# Editing a minibinder against a DNA repair methyltransferase

The target is methylated-DNA--protein-cysteine methyltransferase from Pseudomonadota.

Target sequence: MTRQAVIAAPFGKLGILCTEDALLGIEFLPANTRATSPRGVLAREVCRQLQAYLDNAGFHFDLPLRLDGTEHQRKVWQAMCGIPRGQVLSYGELAAQIGSSARAVGQACGNNPIPVIIPCHRVVSKAGLGGFMHRADAGALDIKRWLLAHERR

Starting binder: SEEDDTEEGIKRERRYMEILRKFLKEVGQINQTMTAYLAMEKAKKKGLDNEEFIEEIRRRFKKIGKEFAEKNKEKLIEIYKEFKKETQ

All structures and binding outcomes here were predicted by computer, and none was measured.

## 1. M34Q+L38M+E41K

M34Q+L38M+E41K was predicted to impair binding relative to the starting design, which remained the parent. In the binder's second helix, Met34 had rested against target Val41, Leu42, Glu45 and Pro64, Leu38 against target Asp21 and Leu42, and Glu41 against target Val41. The variant could not be placed reliably. A polar glutamine may have suited that largely hydrophobic patch poorly, but its effect was not isolated.

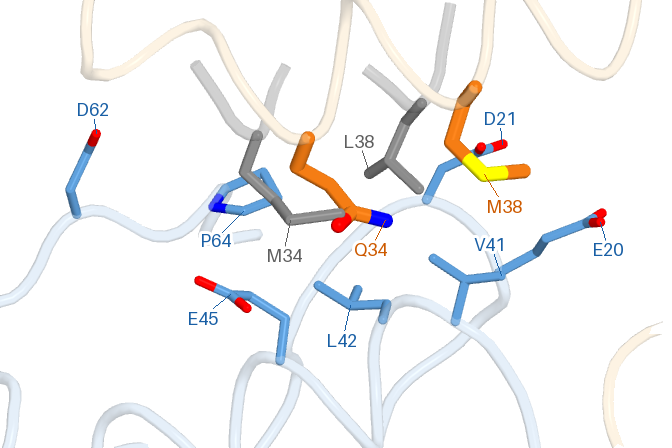
M34Q and L38M near target Asp21, Val41, Leu42, Glu45 and Pro64, with old side chains gray, new ones orange and target residues blue. Dashes in these pictures mark polar contacts in a single prediction; some don't hold up in repeat predictions, and the text doesn't count them.

## 2. N31K+T33A+M34K

Predicted affinity was far lower with N31K+T33A+M34K. Binder Asn31, in a loop, had grazed target Phe61 and Asp62, and binder Thr33 had grazed the same aspartate. No dependable binding geometry emerged. Burying a lysine's charge where Met34 had sat could be costly, though the other edits may have contributed.

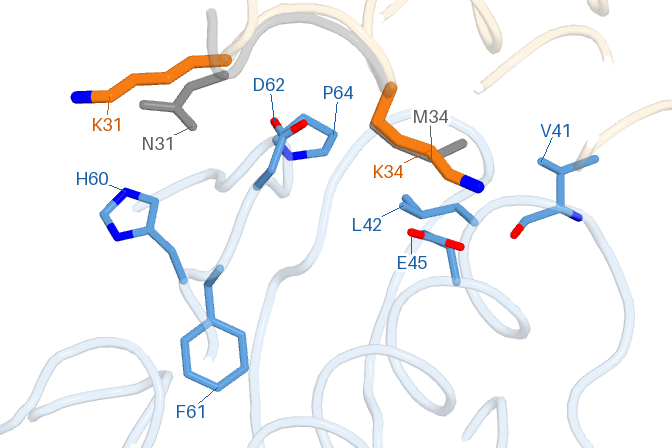
M34K and N31K laid onto the parent's pose, near target Val41, Leu42, Phe61, Asp62 and Pro64.

## 3. E13I+N31Y+M34Y

E13I+N31Y+M34Y ranked far lower than the parent, and its placement was uncertain. Glu13, in the binder's first helix, had touched target Val41 and formed a salt bridge with target Arg44, which isoleucine cannot make. A rigid tyrosine may also have fitted poorly in the space filled by flexible Met34.

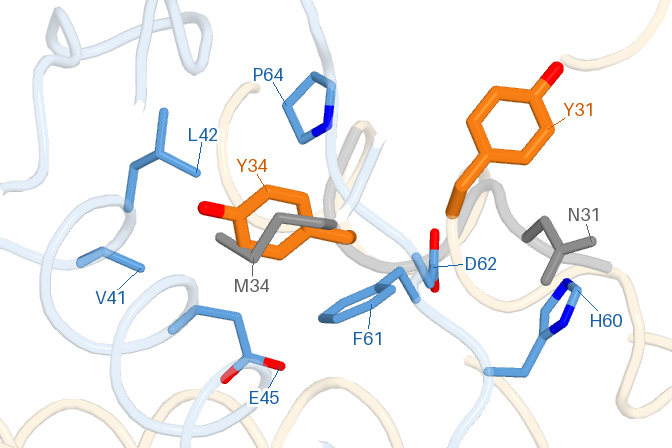
M34Y and N31Y laid onto the parent's pose, near target Val41, Leu42, Phe61, Asp62 and Pro64.

## 4. T33A

On its own, T33A was predicted to impair binding severely. Binder Thr33, at the start of the second helix, had only brushed target Asp62, and the variant had no trustworthy pose. So light a contact did not explain so large a drop.

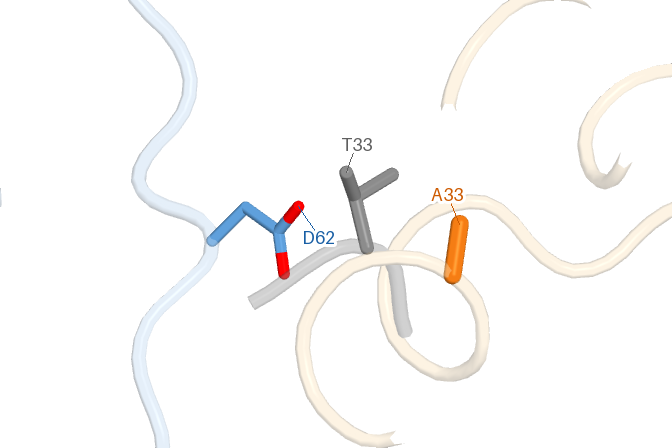
T33A laid onto the parent's pose, beside target Asp62.

## 5. Y37I

With Y37I, the design ranked lower. Both side chains, on the binder's second helix, lay against target Val41. The contact survived, so perhaps the broad aromatic ring covered the valine better than the smaller, branched isoleucine did.

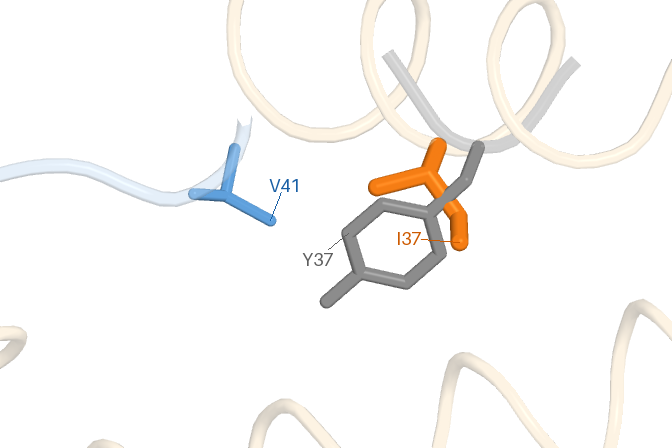
Y37I beside target Val41.

## 6. E41L

E41L was predicted to improve binding, and this design became the parent. Binder position 41 met target Val41 before and after, but leucine offered a nonpolar partner, plausibly avoiding the cost of stripping water from a carboxylate. Elsewhere, binder Asp4 gained contact with that valine, while binder Glu13 lost it and sat near the like charge of target Glu45.

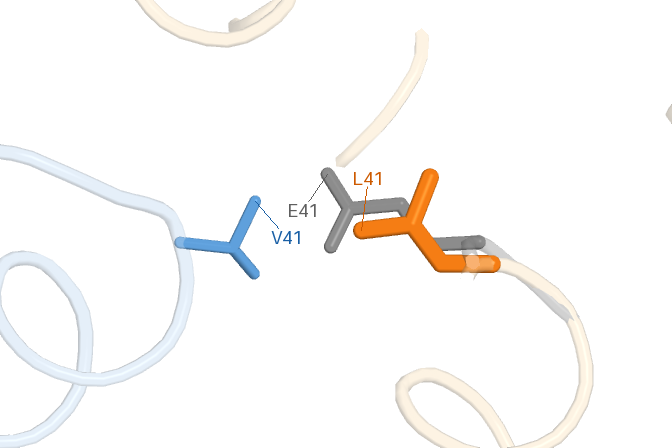
E41L beside target Val41.

## 7. T33A

On the Leu41 parent, T33A left predicted affinity about the same and was not kept. Binder residue 33 hydrogen-bonded to target Asp62 through its backbone, which alanine could do as readily as threonine. The contrast with design 4 suggested that the cost of an edit depended on the surrounding interface.

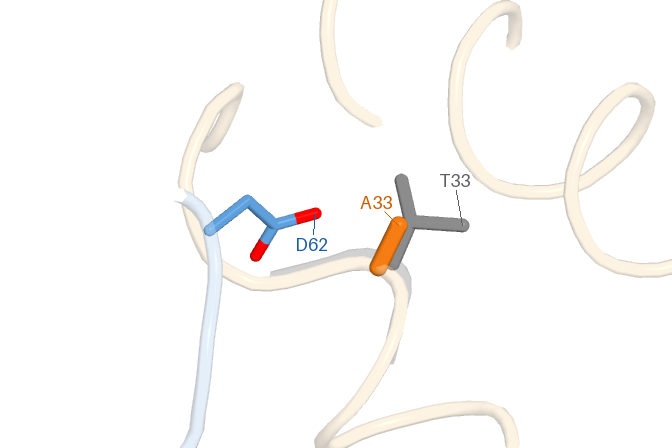
T33A beside target Asp62.

## 8. I30V

The I30V design ranked about level with the parent and was not carried forward. Neither side chain at this binder loop position made lasting contact with the target, so losing a methyl group probably mattered little.

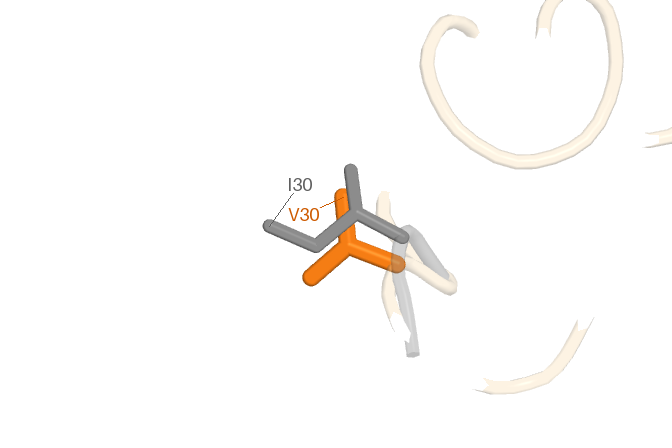
I30V, with no target residue close enough to draw.

## 9. M17T+I30R+T33H

M17T+I30R+T33H lowered predicted affinity. Met17, in the binder's first helix, had leaned on target Glu45, whereas the shorter threonine made no stable contact. Binder His33 only skimmed target Glu45, Arg48 and Asp62, without the earlier backbone hydrogen bond, and binder Arg30 found no lasting partner. Binder Met34 also lost contact with target Leu42. Any of these losses could have mattered.

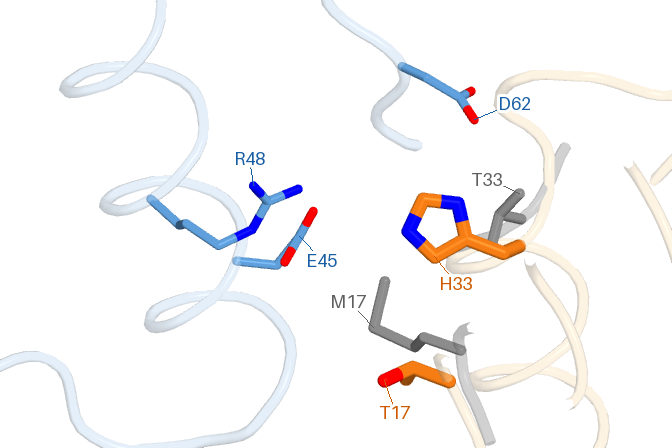
T33H and M17T near target Glu45, Arg48 and Asp62.

## 10. D5Q+I10A+R60Y

The design carrying D5Q+I10A+R60Y ranked far lower. Binder Asp5, in the N-terminal loop, had made a salt bridge to target Arg44 and a hydrogen bond to the backbone of target Gly40; glutamine offered just a hydrogen bond to Arg44. Shortening binder Ile10 removed its packing against that arginine, and binder Asp4 lost its contacts too. In the binder's third helix, Tyr60 replaced a salt bridge to target Asp21 with a hydrogen bond. Losing charge pairing at separate sites probably hurt, though the blame could not be divided.

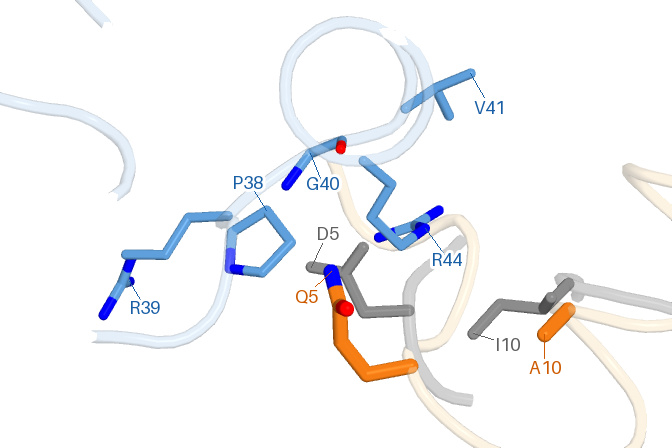
D5Q and I10A near target Gly40, Val41 and Arg44.

## 11. Q32M

Q32M made no appreciable difference to predicted binding, so the parent stayed. Glutamine and methionine at this binder loop position both made only glancing contact with target Asp62.

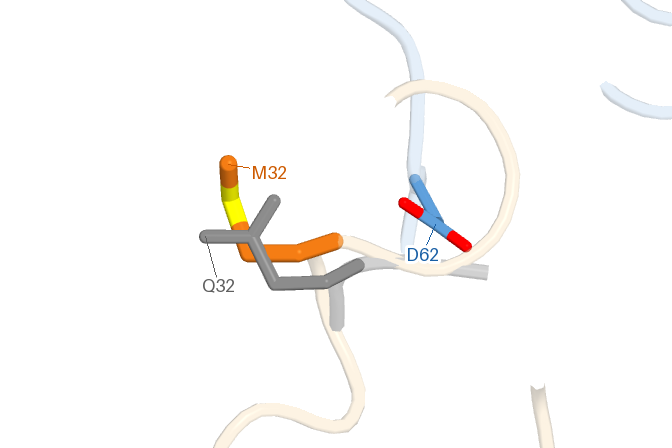
Q32M beside target Asp62.

## 12. Q32H+T33A+E55K

Predicted affinity was far higher with Q32H+T33A+E55K, and all three edits joined E41L in the new parent. Where Gln32 had merely brushed target Asp62, binder His32 made a backbone hydrogen bond to it, and binder Ala33 kept its own. Binder Arg21 gained a salt bridge to target Glu45, while also approaching the like charge of target Arg48.

Position 55, in the binder's third helix, had no persistent target contact as either residue. The loop may have settled more favorably around Asp62, and the charge reversal may have acted at a distance, but no single edit could be credited.

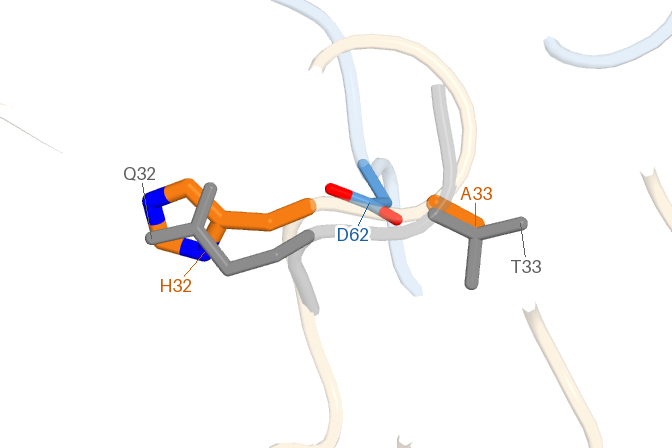
T33A and Q32H beside target Asp62.

## 13. V27Y+E67K+N72S

V27Y+E67K+N72S was predicted to impair binding greatly. Binder position 27 lay in the first helix and positions 67 and 72 in the fourth, and none engaged the target steadily before or after. Yet binder His32 and Ala33 both lost their backbone hydrogen bonds to target Asp62, suggesting that changes within the binder had shifted this segment.

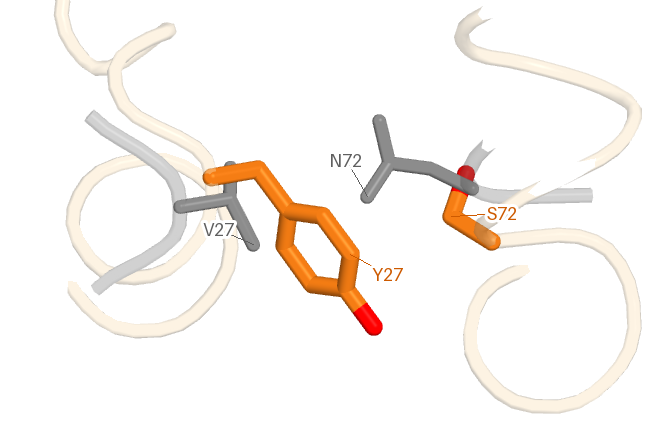
V27Y and N72S, with no target residue close enough to draw.

## 14. M17I

M17I ranked lower than the parent. Both side chains made only faint contact with target Glu45, so the effect was probably indirect. Binder Asp4 lost contact with target Val41, and binder Asp5 lost its hydrogen bond to target Gly40. Binder Arg14 also came up against the like-charged target Arg48. A new salt bridge from binder Arg21 to target Asp62 apparently did not compensate.

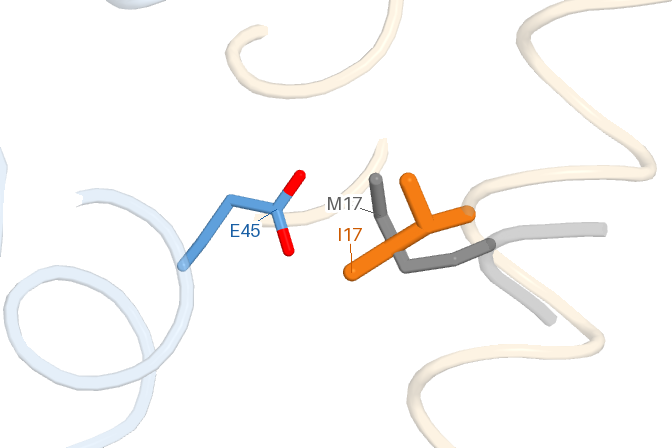
M17I beside target Glu45.

## 15. R60K

R60K sharply lowered predicted affinity. Binder Arg60 had formed a salt bridge with target Asp21, which lysine scarcely reached, and binder Leu41 lost its packing against target Val41. Since the charge was unchanged, arginine's longer reach and forked hydrogen-bonding group were probably what mattered.

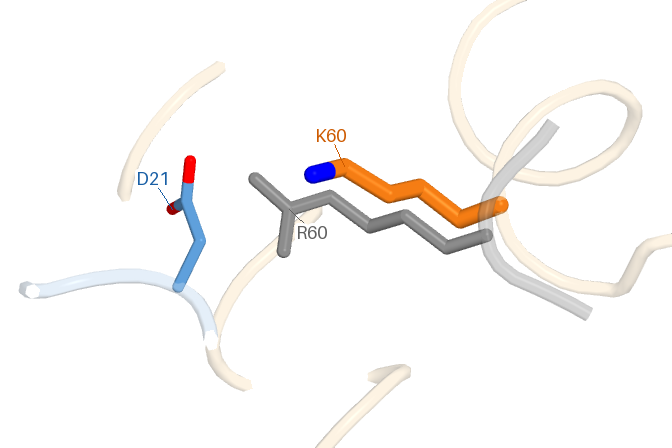
R60K beside target Asp21.

## 16. N72S

Taken alone, N72S ranked lower than the parent. Neither residue at binder position 72 held a target contact, but binder Ala33 lost its hydrogen bond to target Asp62 and binder Leu38 drew away from target Val41. Binder Lys45 gained a salt bridge to target Glu20, evidently too little to offset the change. Asn72 may have supported the binder's fold, and its loss may explain part of the larger drop in design 13.

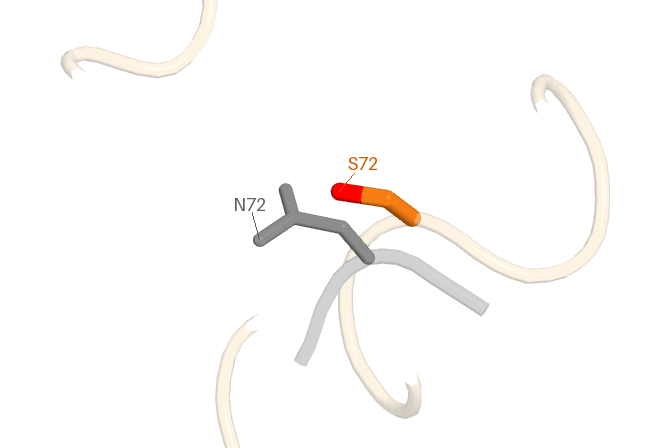
N72S, with no target residue close enough to draw.

## The final design and what the predictions favor

Design 12 was the best overall. It carried Q32H+T33A+E41L+E55K and ranked far higher than the start, with a confidently predicted interface.

Final binder: SEEDDTEEGIKRERRYMEILRKFLKEVGQINHAMTAYLAMLKAKKKGLDNEEFIKEIRRRFKKIGKEFAEKNKEKLIEIYKEFKKETQ

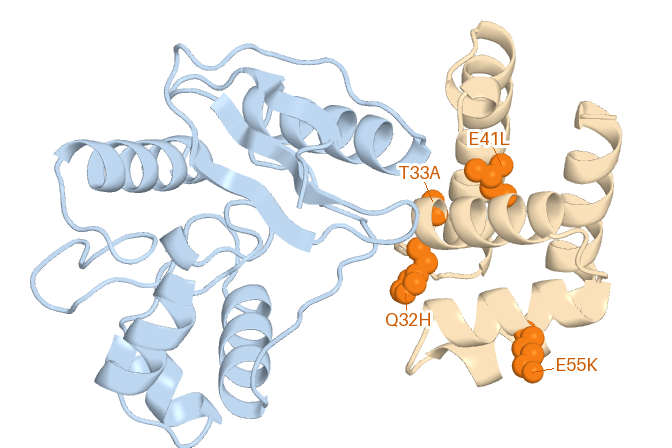
The final complex, with the target pale blue, the binder pale orange and side chains that differ from the start as orange spheres.

The predictions favor hydrophobic cover over target Val41 and Leu42, supplied by the binder's second helix. Met34 and Leu38 reached both, while Tyr37 and Leu41 met the valine. Tyrosine was preferred to isoleucine at 37, and leucine to glutamate at 41. Every design that replaced Met34 ranked lower, although each carried other edits.

Around that patch, they favor complementary charges: binder Asp5 and Glu13 against target Arg44, with binder Ile10 packed alongside; binder Lys42 and Arg60 against target Asp21; and binder Arg21 against target Glu45. Target Asp62 was held by the backbone of binder residues 32 and 33, so local shape appears important there, with binder Asn31 hydrogen-bonding to target His60 nearby.

The predictions argue against swapping Arg60 for lysine or Met17 for isoleucine, and against assuming that positions away from the interface, such as binder Asn72, are free to change.